Shaping a nanobody against a DUF3467 protein from Weissella minor

The starting design is a 124-residue nanobody whose CDR3 loop lies along a strand of its target, a DUF3467 domain-containing protein from Weissella minor, while CDR1 and CDR2 reach the neighbouring helical surface.

Target sequence: MGMKIEKTTQFSADLKIDEESTSFVTFSGTVDADGKPNVNFYISDMAIYMAHTNEFMSAFTKFQSEVFDYSNEMLKKETPSKEA

Starting nanobody: QVQLVESGGGLVQPGGSLRLSCAASGFTVSTAFVAWFRQAPGKEREGVSWLFGPNGGTTYVDSVKDRFTISRHNANNTVYLQMNMLKPEDTAIYYCAAPEPKQGGISQGAYAYWGQGTQVTVSS

Numbering is sequential along each chain, not by an antibody scheme. Structures and outcomes alike are computed rather than measured, with each mutation's effect inferred from how a model rates the predicted interface.

Binder K102, G104 and I106 make backbone hydrogen bonds with target I43, F41 and V39 respectively, like one more strand in a sheet. The I106 side chain meets target F60, Q64 and F68. Binder F33 rests against target F41, I43 and Y49, and binder F52 against target F41, M57 and F60. Each round mutates the current lead, initially this design.

1. Problem: What do E100->D, K102->W and I106->Y do together in CDR3?

Solution: Predicted affinity decreases, and the starting design remains the lead. Binder W102 trades target Y42 for S44, D45 and M46, while Y106 loses both target F68 and the backbone bond to V39. Position 100 has no lasting contact either way. Weaker strand pairing may contribute, but the three effects cannot be separated.

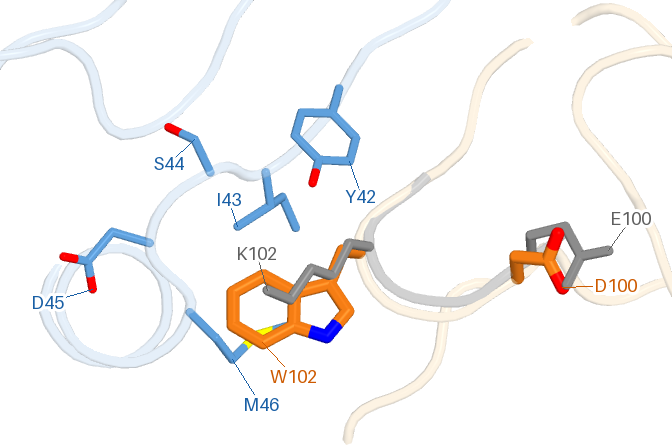
K102->W and E100->D near target Y42, I43 and M46, with old side chains gray, new ones orange and target residues blue. Dashes in these pictures mark polar contacts in a single prediction; the text follows the consensus of the predictions, so the two can differ.

2. Problem: How does the design respond to G105->W in CDR3?

Solution: Predicted affinity decreases sharply, and the model cannot place the binder reliably. The glycine only grazes target V39, N40 and F41, but it sits between two backbone-bonded residues, where a bulky ring probably disrupts the pairing.

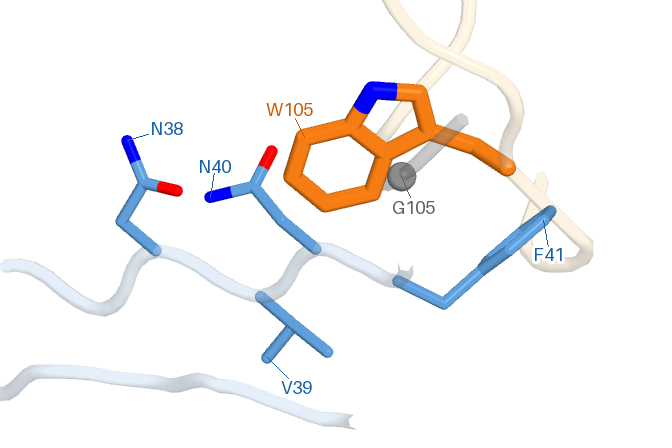
G105->W beside target V39, N40 and F41.

3. Problem: What follows from P99->S with I106->Y, both in CDR3?

Solution: The pair decreases predicted affinity and is set aside. Binder Y106 keeps the backbone bond to target V39 and still meets F60 and Q64, but loses F68. Neither residue at 99 holds a target contact. The tyrosine may fit less well than isoleucine in this version of the loop.

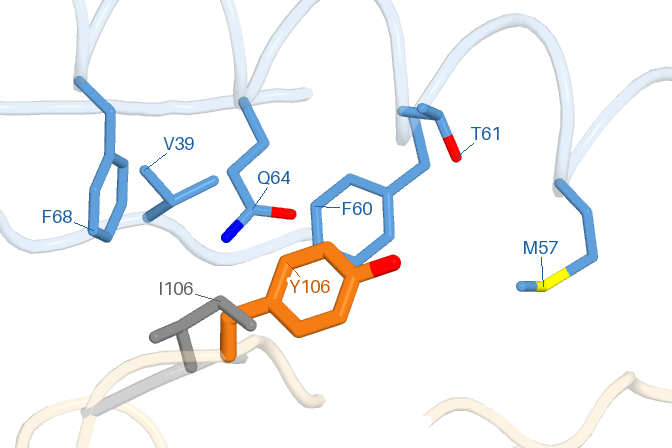
I106->Y among target V39, F60, Q64 and F68.

4. Problem: What happens with F52->L in CDR2 plus K102->F and G105->K in CDR3?

Solution: There is a large decrease in predicted affinity, with no dependable binding arrangement. Leucine removes the ring that lay against target F41, M57 and F60, and phenylalanine replaces the lysine beside target Y42 and I43. Given round 2, losing binder G105 could be enough by itself.

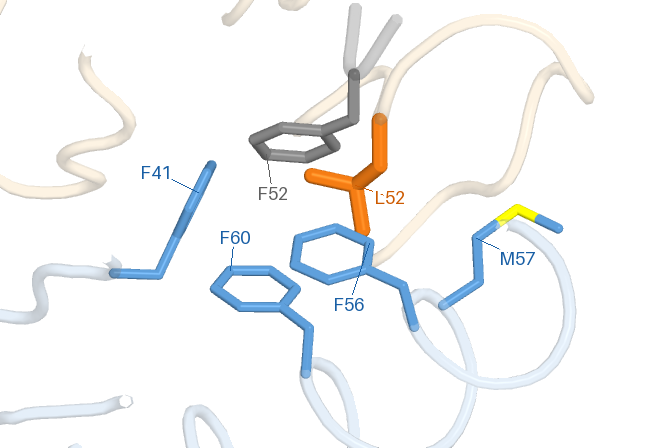
F52->L near target F41, M57 and F60.

5. Problem: How do F33->V, P54->S and G104->S, one in each CDR, fare?

Solution: Predicted affinity decreases steeply, and the binder's placement becomes uncertain. Valine offers less surface to target F41, I43 and Y49, the proline beside target M50 is gone, and a side chain appears where the backbone pairs with target F41. Any of these could matter.

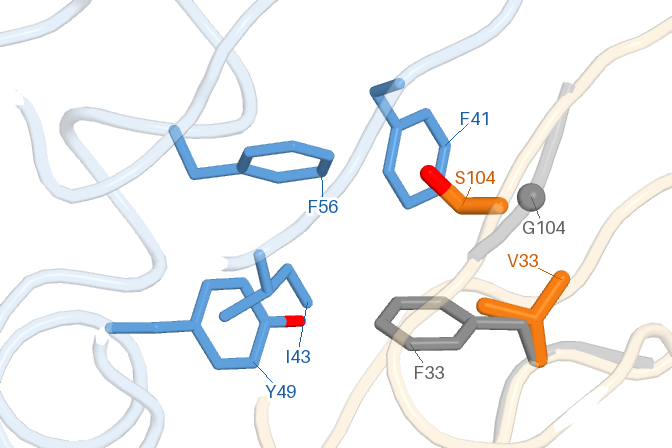
F33->V and G104->S near target F41, I43 and Y49, overlaid on the earlier design's pose.

6. Problem: What comes of G57->F in CDR2 with K102->L and A110->Y in CDR3?

Solution: Predicted affinity decreases, so the lead stands. All three gain contacts: binder F57 with target M57 and F60, L102 with target M46, and Y110 with target N40, including a hydrogen bond. However, binder F52 loses target M57 and I106 loses target F68, so the additions may displace existing packing.

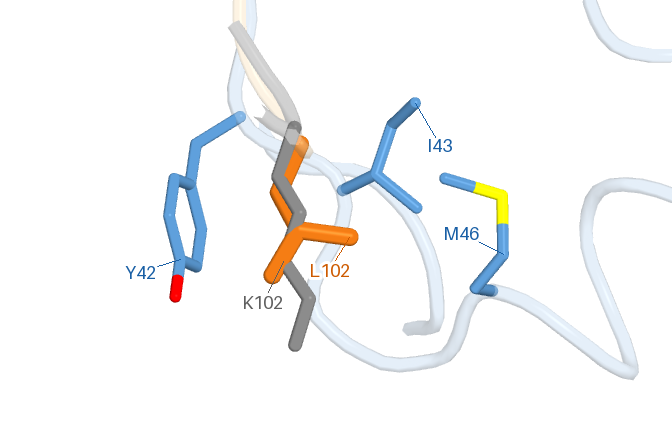
K102->L beside target Y42, I43 and M46.

7. Problem: What is the effect of F33->K in CDR1, N55->K in CDR2 and G104->M in CDR3?

Solution: A large decrease in predicted affinity follows, and no convincing complex emerges. Lysine at 33 brings charge to the nonpolar patch around target F41 and I43, another lysine replaces the asparagine against target T53, and methionine adds bulk to the paired strand. Their shares of the loss are unknown.

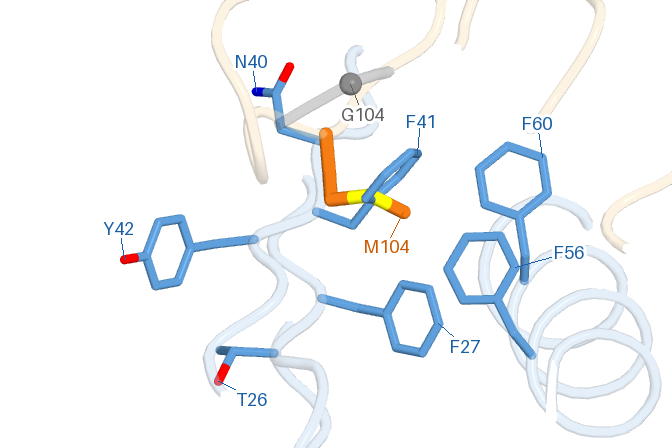
G104->M near target N40, F41 and F60, overlaid on the earlier design's pose.

8. Problem: What if the CDR3 glycines change together, as G104->S and G105->Y?

Solution: Predicted affinity decreases greatly, leaving the binder without a reliable position. The glycines ran along target V39 to F41, and probably allow a close approach or backbone shape that these replacements cannot match.

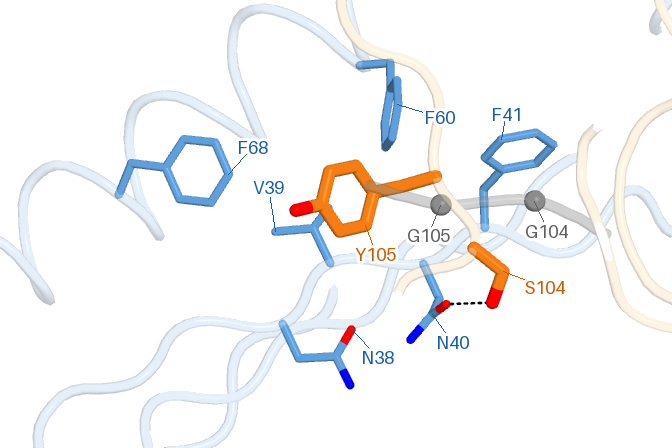
G105->Y and G104->S along target V39, N40 and F41.

9. Problem: How does CDR3 respond to P101->G, K102->W and A110->V?

Solution: Predicted affinity increases, and all three mutations enter the current lead. Binder W102 keeps the backbone bond to target I43 and exchanges Y42 for M46, a nonpolar partner suited to its ring. V110 rests on target N40, which alanine only brushed. Binder F33 also gains target M46, while I106 loses target F68. G101 has no stable contact but may let the loop settle differently.

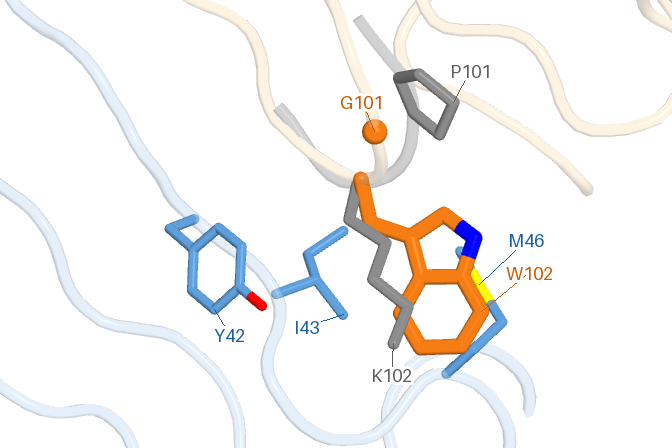
K102->W and P101->G near target Y42, I43 and M46.

10. Problem: What results from F33->L in CDR1, G57->Y in CDR2 and Q103->M in CDR3?

Solution: The combination strongly decreases predicted affinity. Binder L33 holds none of the phenylalanine's contacts with target F41, I43, M46 and Y49, and M103 only skims target Y42, where glutamine had packed. Binder Y57 gains target M57, but that apparently cannot offset the lost packing.

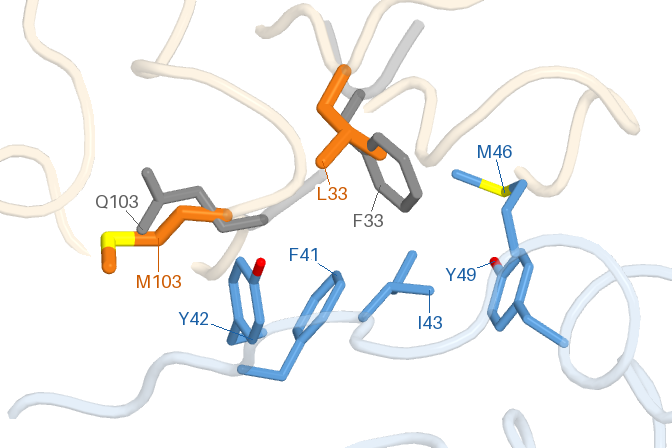
F33->L and Q103->M near target F41, Y42, I43 and Y49.

11. Problem: What do the adjacent CDR3 mutations G105->L and I106->V do?

Solution: Predicted affinity decreases sharply, and the modelled docking is no longer trustworthy. Valine shortens the side chain that reached target F60 and Q64, though the earlier results at binder 105 make leucine the likelier cause.

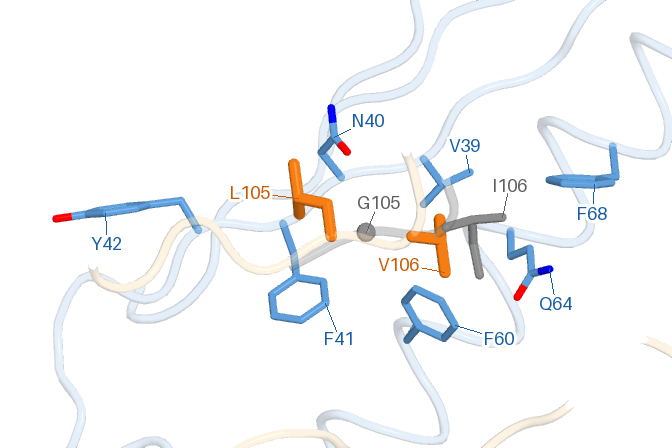
I106->V and G105->L near target V39, N40, F60 and Q64, overlaid on the earlier design's pose.

12. Problem: How do P99->S and I106->Y, the pair from round 3, fare in the current lead?

Solution: This time predicted affinity increases, and both are kept. Binder Y106 retains the backbone bond to target V39, packs against V39 and F68 instead of F60, and hydrogen-bonds with Q64 and N40. S99 has no lasting contact. Binder N55 adds hydrogen bonds to target T53 and N54, and S107 one to target N40, although binder F33 loses target M46 and F52 loses target Y49 and F56. The round 9 mutations appear to let the loop accommodate this pair.

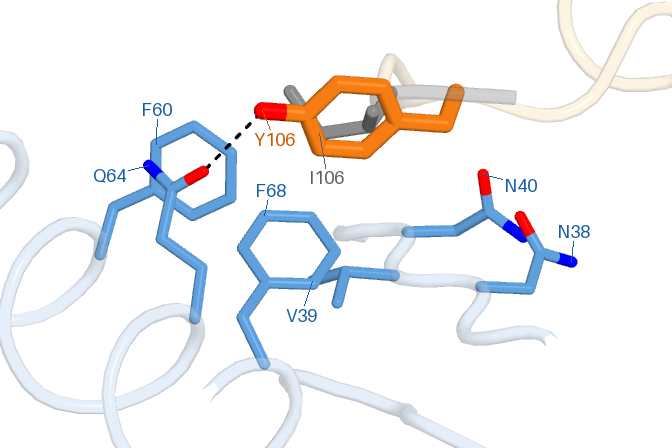
I106->Y among target V39, N40, Q64 and F68.

13. Problem: What does V34->I in CDR1 do?

Solution: Predicted affinity is essentially unchanged, and the lead keeps valine. Neither side chain engages the target, consistent with a conservative swap away from the interface.

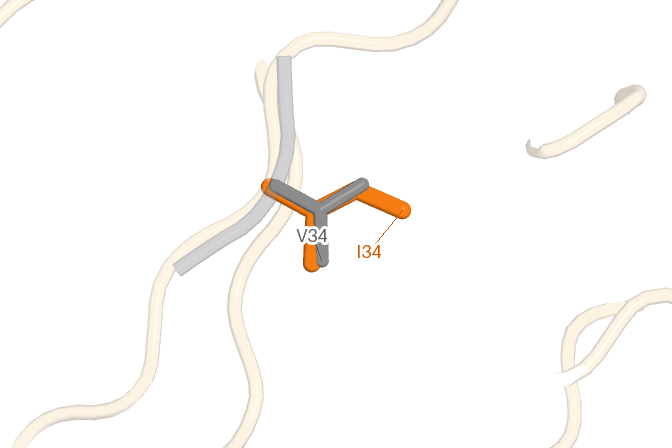
V34->I, with no target residue close enough to draw.

14. Problem: What follows from N55->D in CDR2 with Y106->S and V110->A in CDR3?

Solution: Predicted affinity decreases by a wide margin. Binder D55 loses the hydrogen bonds to target T53 and N54, perhaps because aspartate's side chain cannot donate one. S106 still bonds to target V39 but no longer reaches Q64 or F68, and A110 barely meets target N40. Some added CDR2 packing does not compensate for three weakened sites.

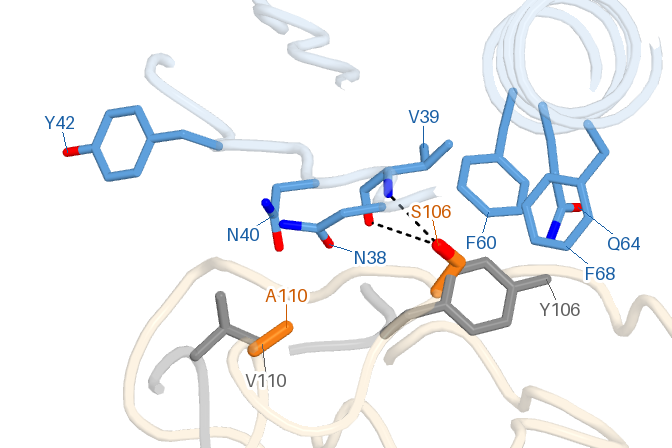
Y106->S and V110->A near target V39, N40, Q64 and F68.

15. Problem: What is the effect of E100->D alone in CDR3?

Solution: It increases predicted affinity and joins the current lead. Neither acid makes a lasting target contact, so the contacts do not explain the gain. The shorter side chain may influence the loop's shape.

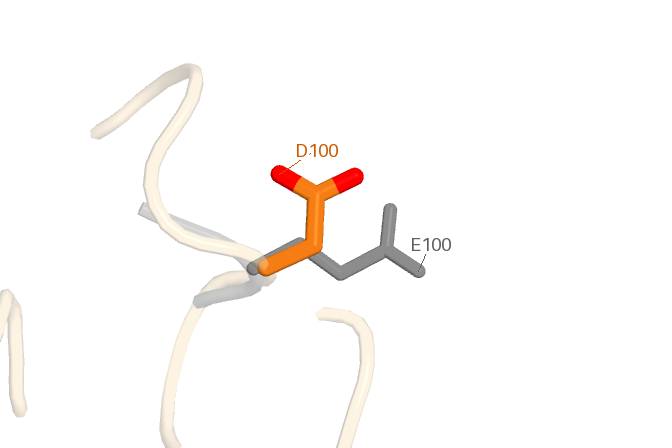
E100->D, with no target residue close enough to draw.

16. Problem: How does the design take G104->Y in CDR3?

Solution: Predicted affinity decreases steeply, and the model finds no secure placement. This single mutation isolates the glycine that pairs with target F41. Since variants carrying even serine here behave similarly, the site probably has little room for a side chain.

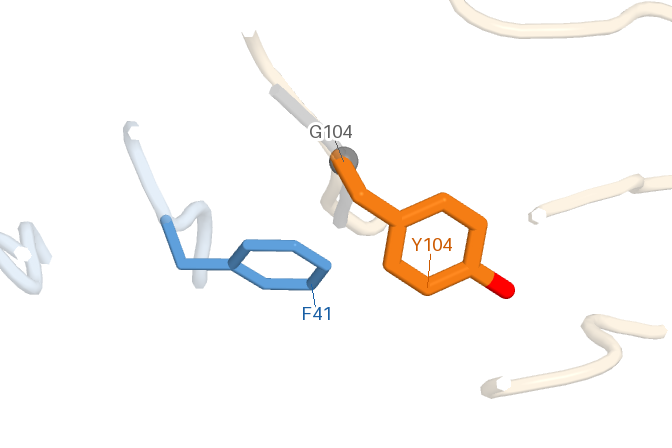
G104->Y beside target F41, overlaid on the earlier design's pose.

17. Problem: What happens when G101->P restores the original CDR3 residue?

Solution: The result is a large decrease in predicted affinity, so glycine stays. Both residues merely brush target I43 and M46, and binder F33 loses target Y49. So small a contact change suggests that proline's rigid backbone is the difficulty in this loop.

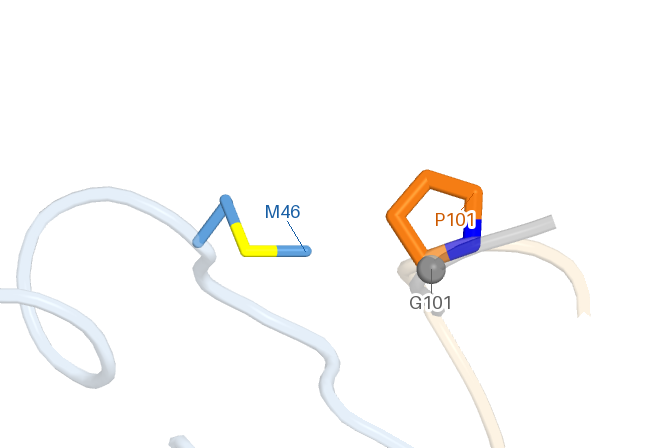
G101->P near target M46.

18. Problem: What do T31->S in CDR1 and G105->S in CDR3 do together?

Solution: Predicted affinity decreases greatly. Binder S31 loses a faint touch on target M50. S105 forms hydrogen bonds with target V39 and N40, but binder Y106 and S107 lose theirs to N40. Even a small side chain at 105 seems to disturb its neighbours, though the change at 31 may contribute.

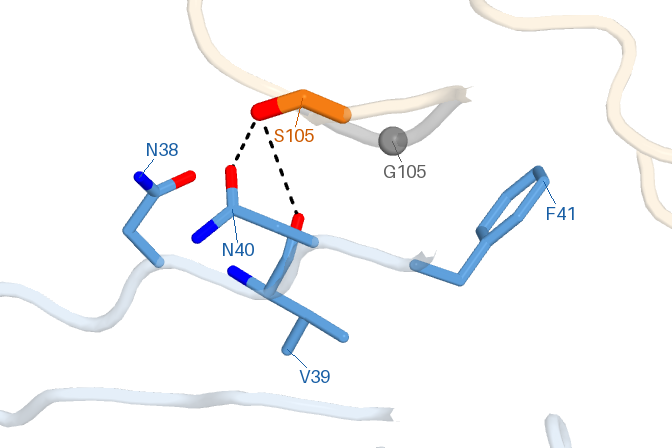
G105->S beside target V39, N40 and F41.

19. Problem: What comes of P54->F in CDR2 with G104->R in CDR3?

Solution: Predicted affinity decreases sharply, with no credible docking. Phenylalanine replaces the compact proline against target T53, and arginine puts bulk and charge beside target F41. Round 16 suggests that losing binder G104 could account for the result alone.

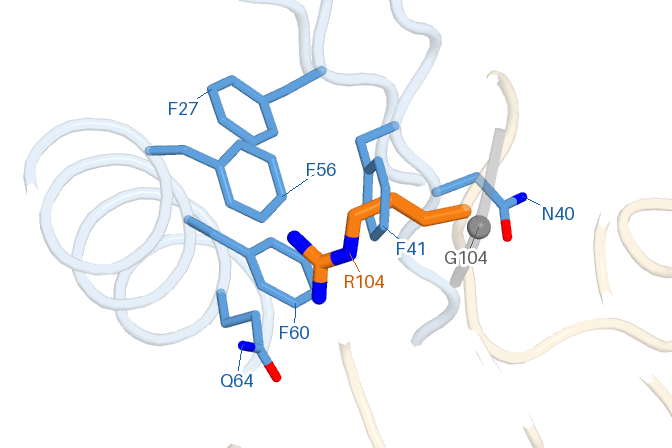
G104->R near target N40, F41 and F60, overlaid on the earlier design's pose.

The best design is the lead from round 15, carrying P99->S, E100->D, P101->G, K102->W, I106->Y and A110->V. Its predicted affinity is far above that of the start, and its interface is modelled with confidence.

Final nanobody: QVQLVESGGGLVQPGGSLRLSCAASGFTVSTAFVAWFRQAPGKEREGVSWLFGPNGGTTYVDSVKDRFTISRHNANNTVYLQMNMLKPEDTAIYYCAASDGWQGGYSQGVYAYWGQGTQVTVSS

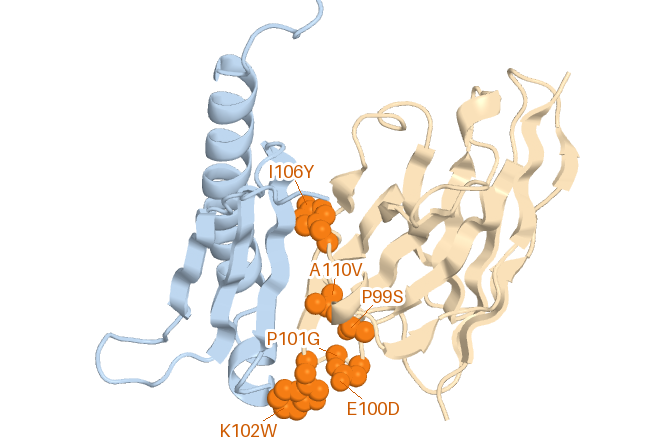
The final complex, with the target pale blue, the binder pale orange and side chains that differ from the start as orange spheres.

The predictions favor a CDR3 that pairs with the target strand, binder 102, 104 and 106 bonding to target I43, F41 and V39. They favor glycine at binder 104 and 105, where every variant with a replacement fares far worse, and glycine over proline at 101.

Around that strand, the favored binder has tryptophan at 102 against target I43 and M46, glutamine at 103 against target Y42, and tyrosine at 106 to pack on target F68 and hydrogen-bond with Q64. Small polar S107 and compact V110 serve target N40. Binder F33 and F52 cover the nonpolar surface around target F41, and binder N55 hydrogen-bonds with target T53 and N54. Most of these preferences come from combined mutations and are less certain. Aspartate at binder 100 helps without a direct contact.

The predictions argue against crowding the paired strand, giving up the aromatic rings, or adding contacts at the expense of existing ones. They also favor judging mutations in context: D100, W102 and Y106 decrease predicted affinity together in the starting loop, yet all belong to the final design.